Side-chain recognition between a nanobody and a DUF3263 protein

The target was the DUF3263 domain-containing protein of Rhodococcus sp. Eu-32.

Target sequence: MLAFAKRWHPYGGGSGEDIRVEFGLSVVEFYRRVAALLGDDVLPTKIAAHEVESIRGVCRRRTWLGE

Starting nanobody, numbered sequentially: QVQLVESGGGSVQAGGSLRLSCAASGNVRSINDMGWFRQAPGKEREGVAALDTRTLSPYYADSVKGRFTVSLDNAKNTVYLQMNSLKPEDTALYYCAADEDVRDPRYRIIILKFYWGQGTQVTVSA

Folding the sequences together gives this model.
């Protein structure tokens, strides 16, 4: 889940179809779970602080819009 | 806690314009985003437009892009929705919404919590 979000956050967070195929989740549920995981202080060291902020922004927008 | 109060709804003919306002009060410093959802009869509530209150970056549903504009008066903690070129399918109850992060320190997770206004009716006749 985090690897997908890291890959796609510069492009608005990836397609709803890819999320459904790979994870079996709706866009809103997927990004709700990503946001929860990013709240963990024990994150993979490969996610820089500016990337965390960008991914959190994607989570909010995709949760608002459902798209 | 945050309180949201909407105003500006009404009836208009197709092609017309309306402007919605939403004033936030309470602990407004914790808010990440402000904006609007809408719900038409028999449909699920859907996001319309919102704005990141720190970067002032707006975002829109595809169905309203180019017709609706969201803006913020930070000094008044008030968000606006300018609705132009209104269509009958824009008819809905429009809710002001805001979100904040709620951290659960026990599980070290972040939950996105939403606050809602009471809604203001927008009716667009053909």
């Amino acid at each position: 889940m985090l690897a997908f979000a890291k890959r796609w956050h510069p492009y608005g967070g990836g397609s709803g179809e890819d999320i459904r195929v790979e994870f079996g989740l709706s866009v809103v549920e997927f990004y709700r779970r990503v946001a929860a995981l990013l709240g963990d202080d024990v994150l993979p060291t490969k996610i820089a602080a500016h990337e965390v902020e960008s991914i959190r922004g994607v989570c909010r927008r995709r949760t608002w819009l459902g798209e | 806690q945050v309180q949201l109060v909407e105003s500006g709804g009404g009836s208009v003919q197709a092609g017309g314009s309306l402007r919605l306002s939403c004033a936030a009060s309470g602990n407004v410093r914790s808010i990440n985003d402000m904006g609007w959802f809408r719900q038409a009869p028999g449909k699920e509530r859907e996001g319309v437009a919102a704005l990141d209150t720190r970067t002032l970056s707006p975002y829109y549903a595809d169905s309203v892009k180019g017709r609706f504009t969201v803006s913020l008066d930070n000094a008044k903690n008030t968000v606006y929705l300018q609705m132009n070129s209104l269509k009958p399918e824009d008819t809905a109850l429009y809710y002001c919404a805001a979100d904040e992060d709620v951290r659960d320190p026990r599980y070290r997770i972040i939950i996105l919590k939403f606050y809602w206004g009471q809604g203001t009716q927008v009716t667009v006749s053909a």

All structures and effects on binding described here were computed predictions, not measurements.

The first mutant, M34L, altered a CDR1 methionine that only grazed the target's Trp64. With this mutation, the binder was expected to bind about as tightly as before, and the starting design remained the parent. Leucine also made only glancing contact, so the exchange of hydrophobic side chains probably mattered little.

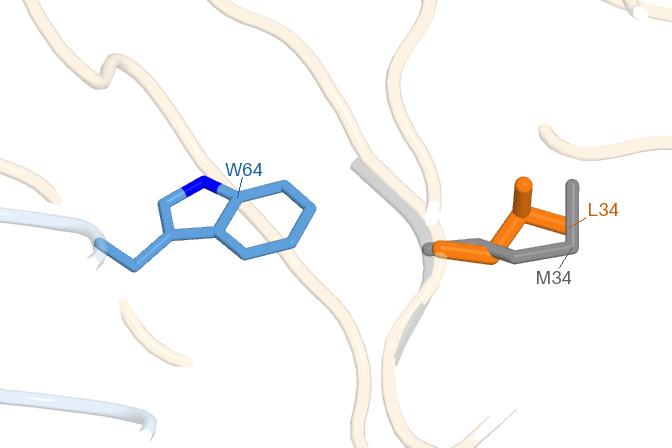
M34L beside the target's Trp64, with the old side chain in gray, the new one in orange and target residues in blue. Only one of the repeated predictions is pictured each time, with dashes for its possible hydrogen bonds; the text follows the consensus of the predictions, so the two can differ.

D101E/R108K changed CDR3, where Asp101 formed a salt bridge with the target's Arg56, and Arg108 lay against the target's Asp40, hydrogen-bonded backbone to backbone. The calculation suggested better binding, and this mutant became the parent. Glu101 packed and formed salt bridges with both Arg56 and Arg60 of the target, while Lys108 kept the Asp40 contacts. The binder's Asp99 lost a hydrogen bond to the target's Trp64. Glutamate's longer reach was a plausible cause of the gain, although neither mutation was made alone.

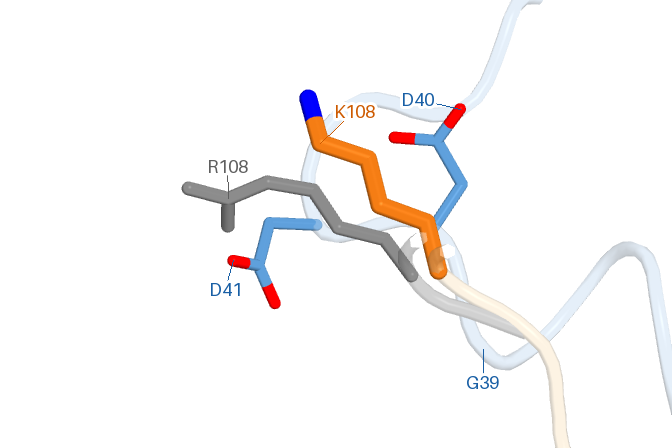
R108K with the target's Gly39, Asp40 and Asp41.

N32Y/Y59M replaced Asn32 in CDR1, which rested on the target's Arg60, and Tyr59 in CDR2, which covered the target's Arg61, Trp64 and Leu65. The pair appeared to hurt predicted binding severely and was discarded. Both new residues kept the same partners, but the binder's Asp33 no longer packed on Arg60, nor its Glu101 on Arg56. Disturbed packing around these arginines may have contributed, with either mutation responsible.

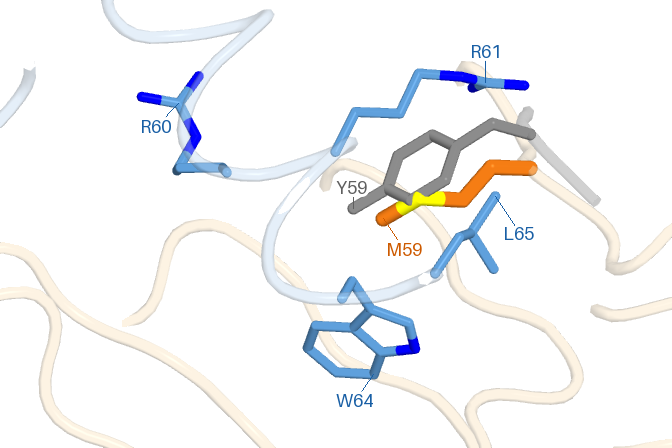
Y59M with the target's Arg60, Arg61, Trp64 and Leu65.

D99L removed a CDR3 carboxylate that lay against the target's Trp64, now without a hydrogen bond to it. The mutant was predicted to outperform the parent by a wide margin and replaced it. Leu99 packed on both Trp64 and Arg60 of the target. The binder's Leu112 also gained contacts with the target's Ala35 and Cys59, and a backbone hydrogen bond to its Arg32. Leucine probably spared the cost of burying a charge against an indole ring and let the loop settle more closely.

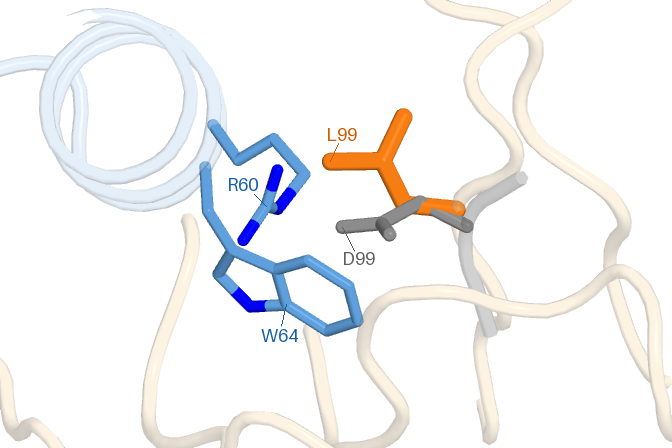
D99L with the target's Arg60 and Trp64.

F114M exchanged a CDR3 ring that packed on the target's Thr63 and Trp64. In the model, this left the binder no more or less sticky, and the parent was retained. Met114 kept only the Trp64 contact, and the binder's Arg103 lost its salt bridge to the target's Asp41. A flexible hydrophobic chain apparently covered the tryptophan adequately.

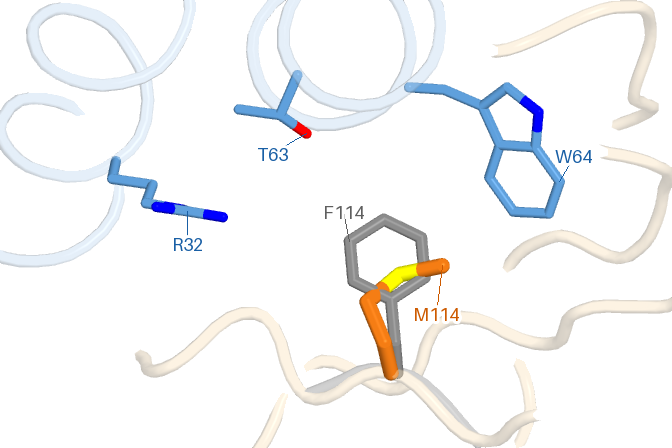
F114M with the target's Arg32, Thr63 and Trp64.

D33E/M34Y enlarged neighbouring CDR1 residues. Asp33 formed a salt bridge with the target's Arg60 and packed on it and on Trp64, which Met34 scarcely reached. With these mutations, the binder was expected to bind far less tightly, and neither was kept. Glu33 preserved the salt bridge but left Trp64, while Tyr34 remained peripheral. The binder's Asn32 lost contact with Arg60, and its Leu112 lost the backbone hydrogen bond. Extra bulk at either position may have displaced the loops.

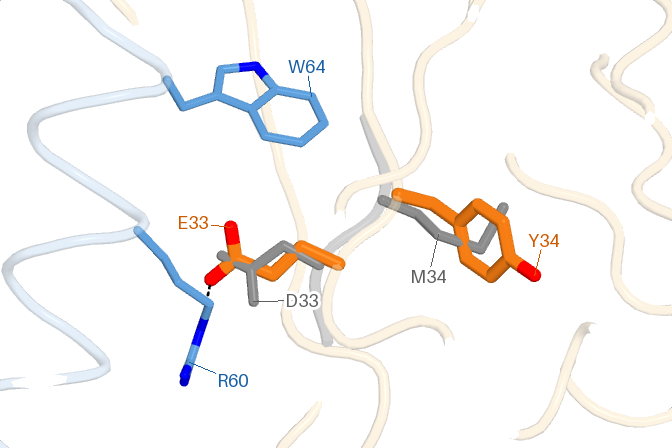
D33E/M34Y with the target's Arg60 and Trp64.

A50E/I109V altered Ala50 in CDR2, which touched the target's Trp64, and Ile109 in CDR3, which touched the target's Ala36. Modelling suggested essentially unchanged binding, so the parent stood. Val109 still met Ala36, and Glu50 packed on the target's Arg61 as well as Trp64, but the binder's Tyr59 lost contact with Trp64 and Leu65. Gains and losses may have cancelled.

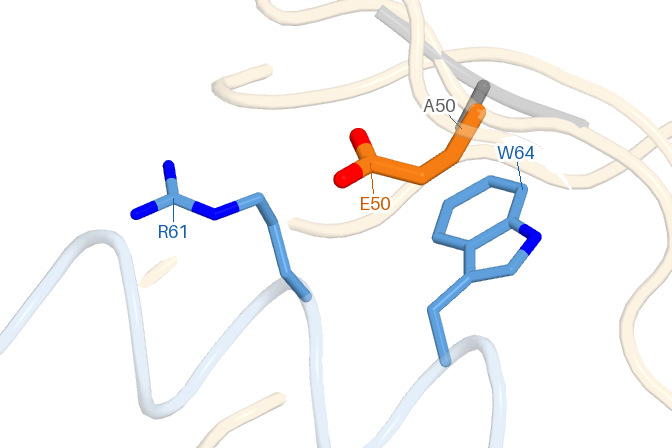
A50E with the target's Arg61 and Trp64.

E101Y replaced the binder glutamate that bridged the target's Arg56 and Arg60. It seemed to hurt predicted binding badly and was set aside. Tyrosine packed on both arginines and made hydrogen bonds to Arg60 and the backbone of Arg56, but the salt bridges were gone. Neutral contacts were apparently a poor substitute for charge pairing.

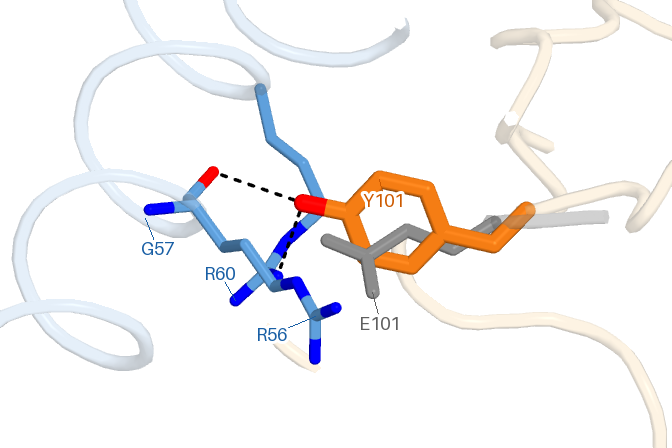
E101Y with the target's Arg56, Gly57 and Arg60.

E101R reversed the charge facing those same arginines. The parent was predicted to remain much the better binder. Arg101 found a salt bridge with the target's Asp40 but sat close to the positive Arg56, and the binder's Arg103, Lys108 and Ile110 lost hydrogen bonds to the target's backbone. Repulsion probably compounded the loss of the original salt bridges and unsettled CDR3.

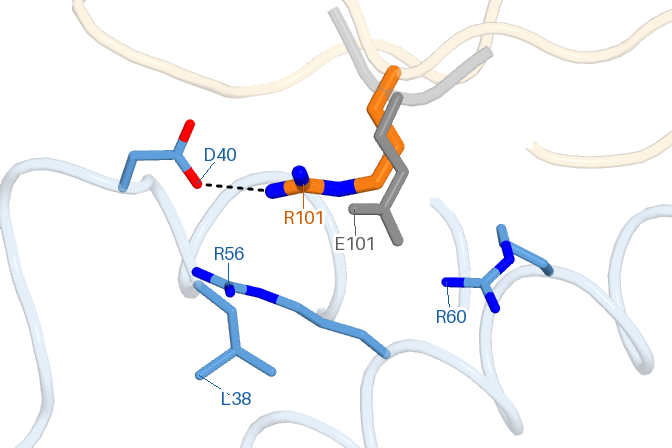
E101R with the target's Leu38, Asp40, Arg56 and Arg60.

E101V put a small hydrophobic residue in place of the same bridging glutamate. It rendered the modelled binder less sticky and was not kept. Valine hardly reached the target's Arg60, and the binder's Ile110 and Leu112 lost backbone hydrogen bonds. The penalty was milder than with tyrosine or arginine, perhaps because valine forfeited the charge pairing without adding bulk or repulsion.

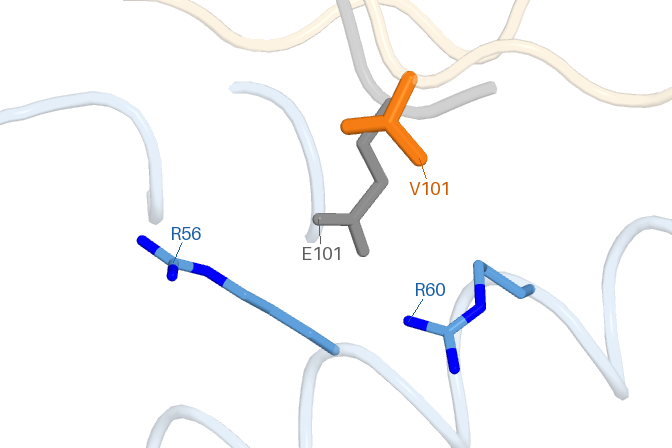
E101V with the target's Arg56 and Arg60.

I109V, now made alone, shortened the binder side chain resting on the target's Ala36. The mutant was expected to bind about as tightly as the parent, which stayed in place. Valine preserved the contact, suggesting that isoleucine's extra carbon contributed little.

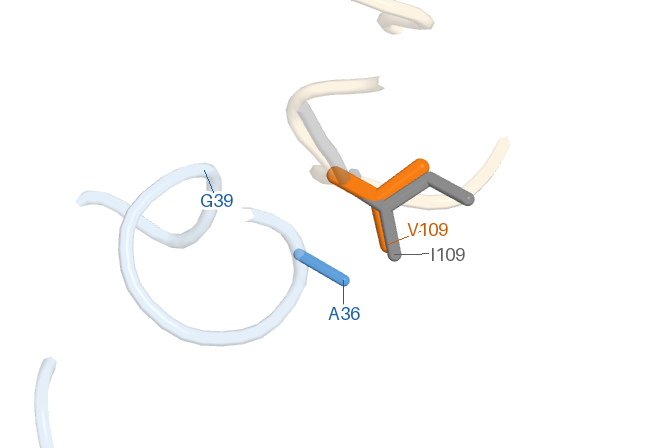
I109V with the target's Ala36 and Gly39.

Y59F/K108V removed the hydroxyl from the binder ring covering the target's Arg61, Trp64 and Leu65, and replaced the lysine lying against the target's Asp40. The calculation suggested poorer binding, and the pair was dropped. Both residues kept their contacts, although the binder's Leu112 lost its backbone hydrogen bond to the target's Arg32. Removing a positive charge near Asp40 might have mattered, but the contacts offered no clear explanation.

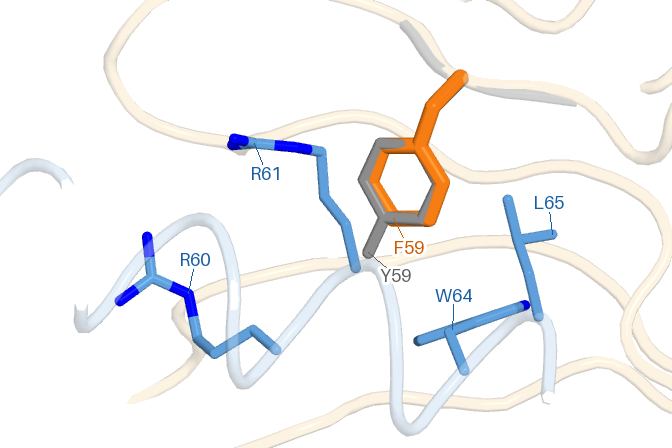
Y59F with the target's Arg60, Arg61, Trp64 and Leu65.

M34L/R103Y combined the earlier mutation at the fringe of the target's Trp64 with one in CDR3, where Arg103 formed a salt bridge with the target's Asp41 and a hydrogen bond to its Gly39 backbone. The pair appeared to help predicted binding and became the parent. Tyr103 gave up these polar interactions and packed on Gly39, while Leu34 stayed peripheral. Glycine leaves the backbone exposed, which may suit a flat ring. The earlier neutrality of M34L pointed toward the tyrosine, though R103Y was never tested alone.

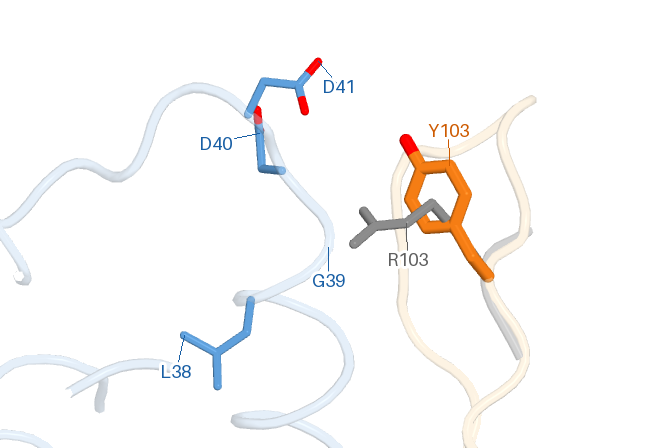
R103Y with the target's Leu38, Gly39, Asp40 and Asp41.

E101Q/K108R neutralized the binder glutamate paired with the target's Arg56 and Arg60, and restored arginine where Lys108 bonded to the backbone of the target's Asp40. The parent was predicted to remain the better binder. Arg108 kept the backbone bond, whereas Gln101 offered a hydrogen bond to Arg60 in place of the salt bridges. Lost charge pairing was the likelier cause, in keeping with the single mutants at position 101.

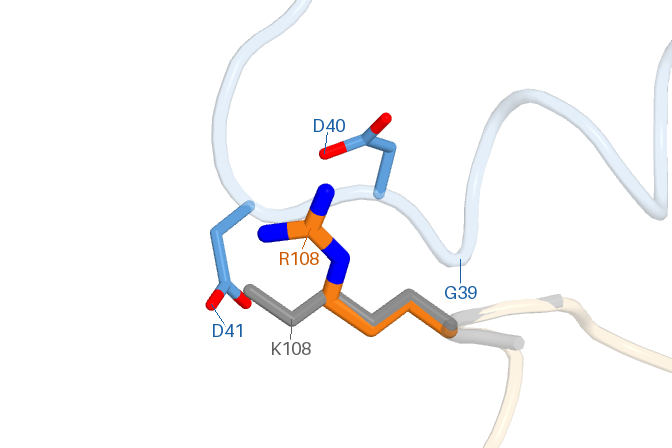
K108R with the target's Gly39, Asp40 and Asp41.

Y59F alone removed the hydroxyl from the binder tyrosine lying over the target's Arg61, Trp64 and Leu65. It left the modelled binder about as sticky as before and was not adopted. Phenylalanine held the same contacts, so the hydroxyl seemed dispensable. This cast suspicion on K108V in the earlier pair, although the parent had since changed.

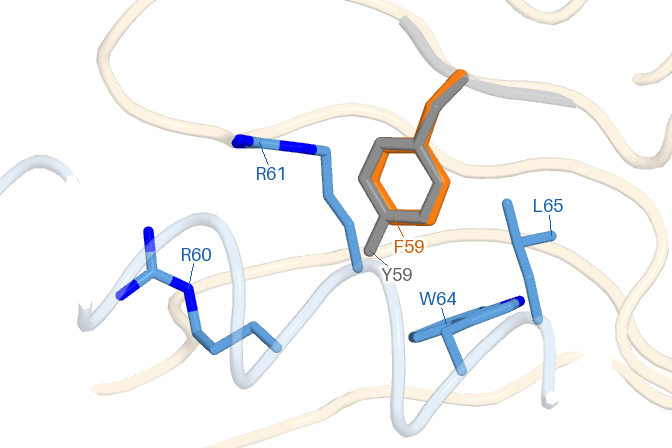
Y59F on its own with the target's Arg60, Arg61, Trp64 and Leu65.

Y59M/L99F replaced that same tyrosine, together with the binder leucine packed on the target's Arg60 and Trp64. With these mutations, the binder was expected to bind far less tightly, and the parent was kept. The model could not place the mutant reliably, so no contacts could be assigned. Phenylalanine may have crowded position 99, or the ring at position 59 may have been needed; both mutants carrying Y59M fared badly, but each had another mutation.

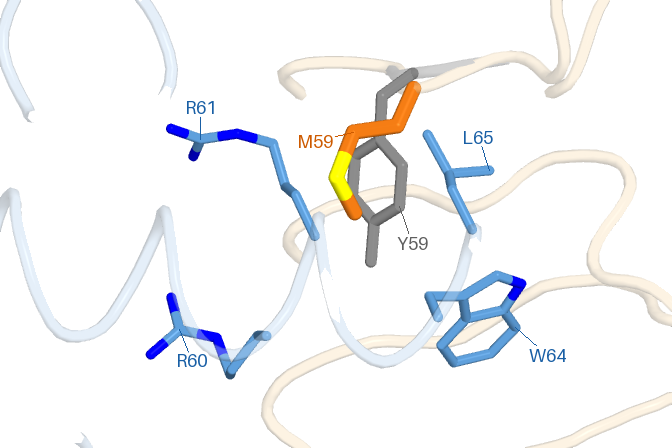
Y59M laid onto the parent's pose, with the target's Arg60, Arg61, Trp64 and Leu65.

The best design carried M34L/D99L/D101E/R103Y/R108K. It had a confidently modelled interface and was predicted to bind far better than the starting nanobody.

Final sequence: QVQLVESGGGSVQAGGSLRLSCAASGNVRSINDLGWFRQAPGKEREGVAALDTRTLSPYYADSVKGRFTVSLDNAKNTVYLQMNSLKPEDTALYYCAALEEVYDPRYKIIILKFYWGQGTQVTVSA

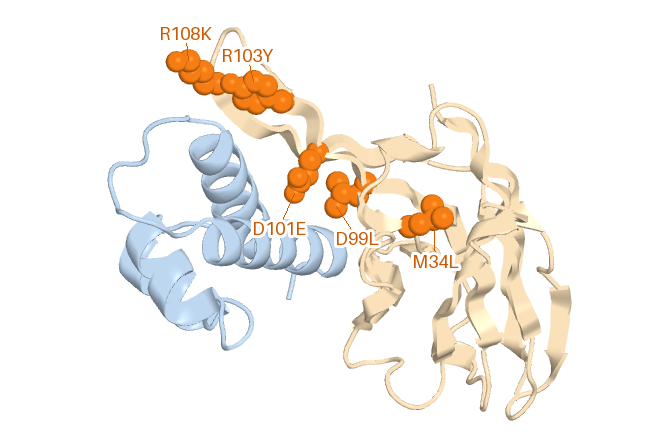
The final complex, with the target in pale blue, the binder in pale orange and side chains that differ from the start as orange spheres.

For this target, the predictions favored hydrophobic cover for Trp64 and negative charge beside Arg56 and Arg60. On the binder, that meant leucine rather than aspartate at position 99 and glutamate at 101, supported by Asp33 and Asp52 against the target's Arg60. An aromatic ring at binder position 59 and, more tentatively, tyrosine at 103 and a basic residue at 108 suited the surrounding surface. Backbone hydrogen bonds from the binder's Lys108, Ile110 and Leu112 appeared worth preserving, while positions 34, 109 and 114 tolerated conservative hydrophobic exchanges. The predictions disfavored neutral or positive residues at 101 and, on the evidence of paired mutations only, added bulk at positions 32 to 34 or 99 and methionine at 59.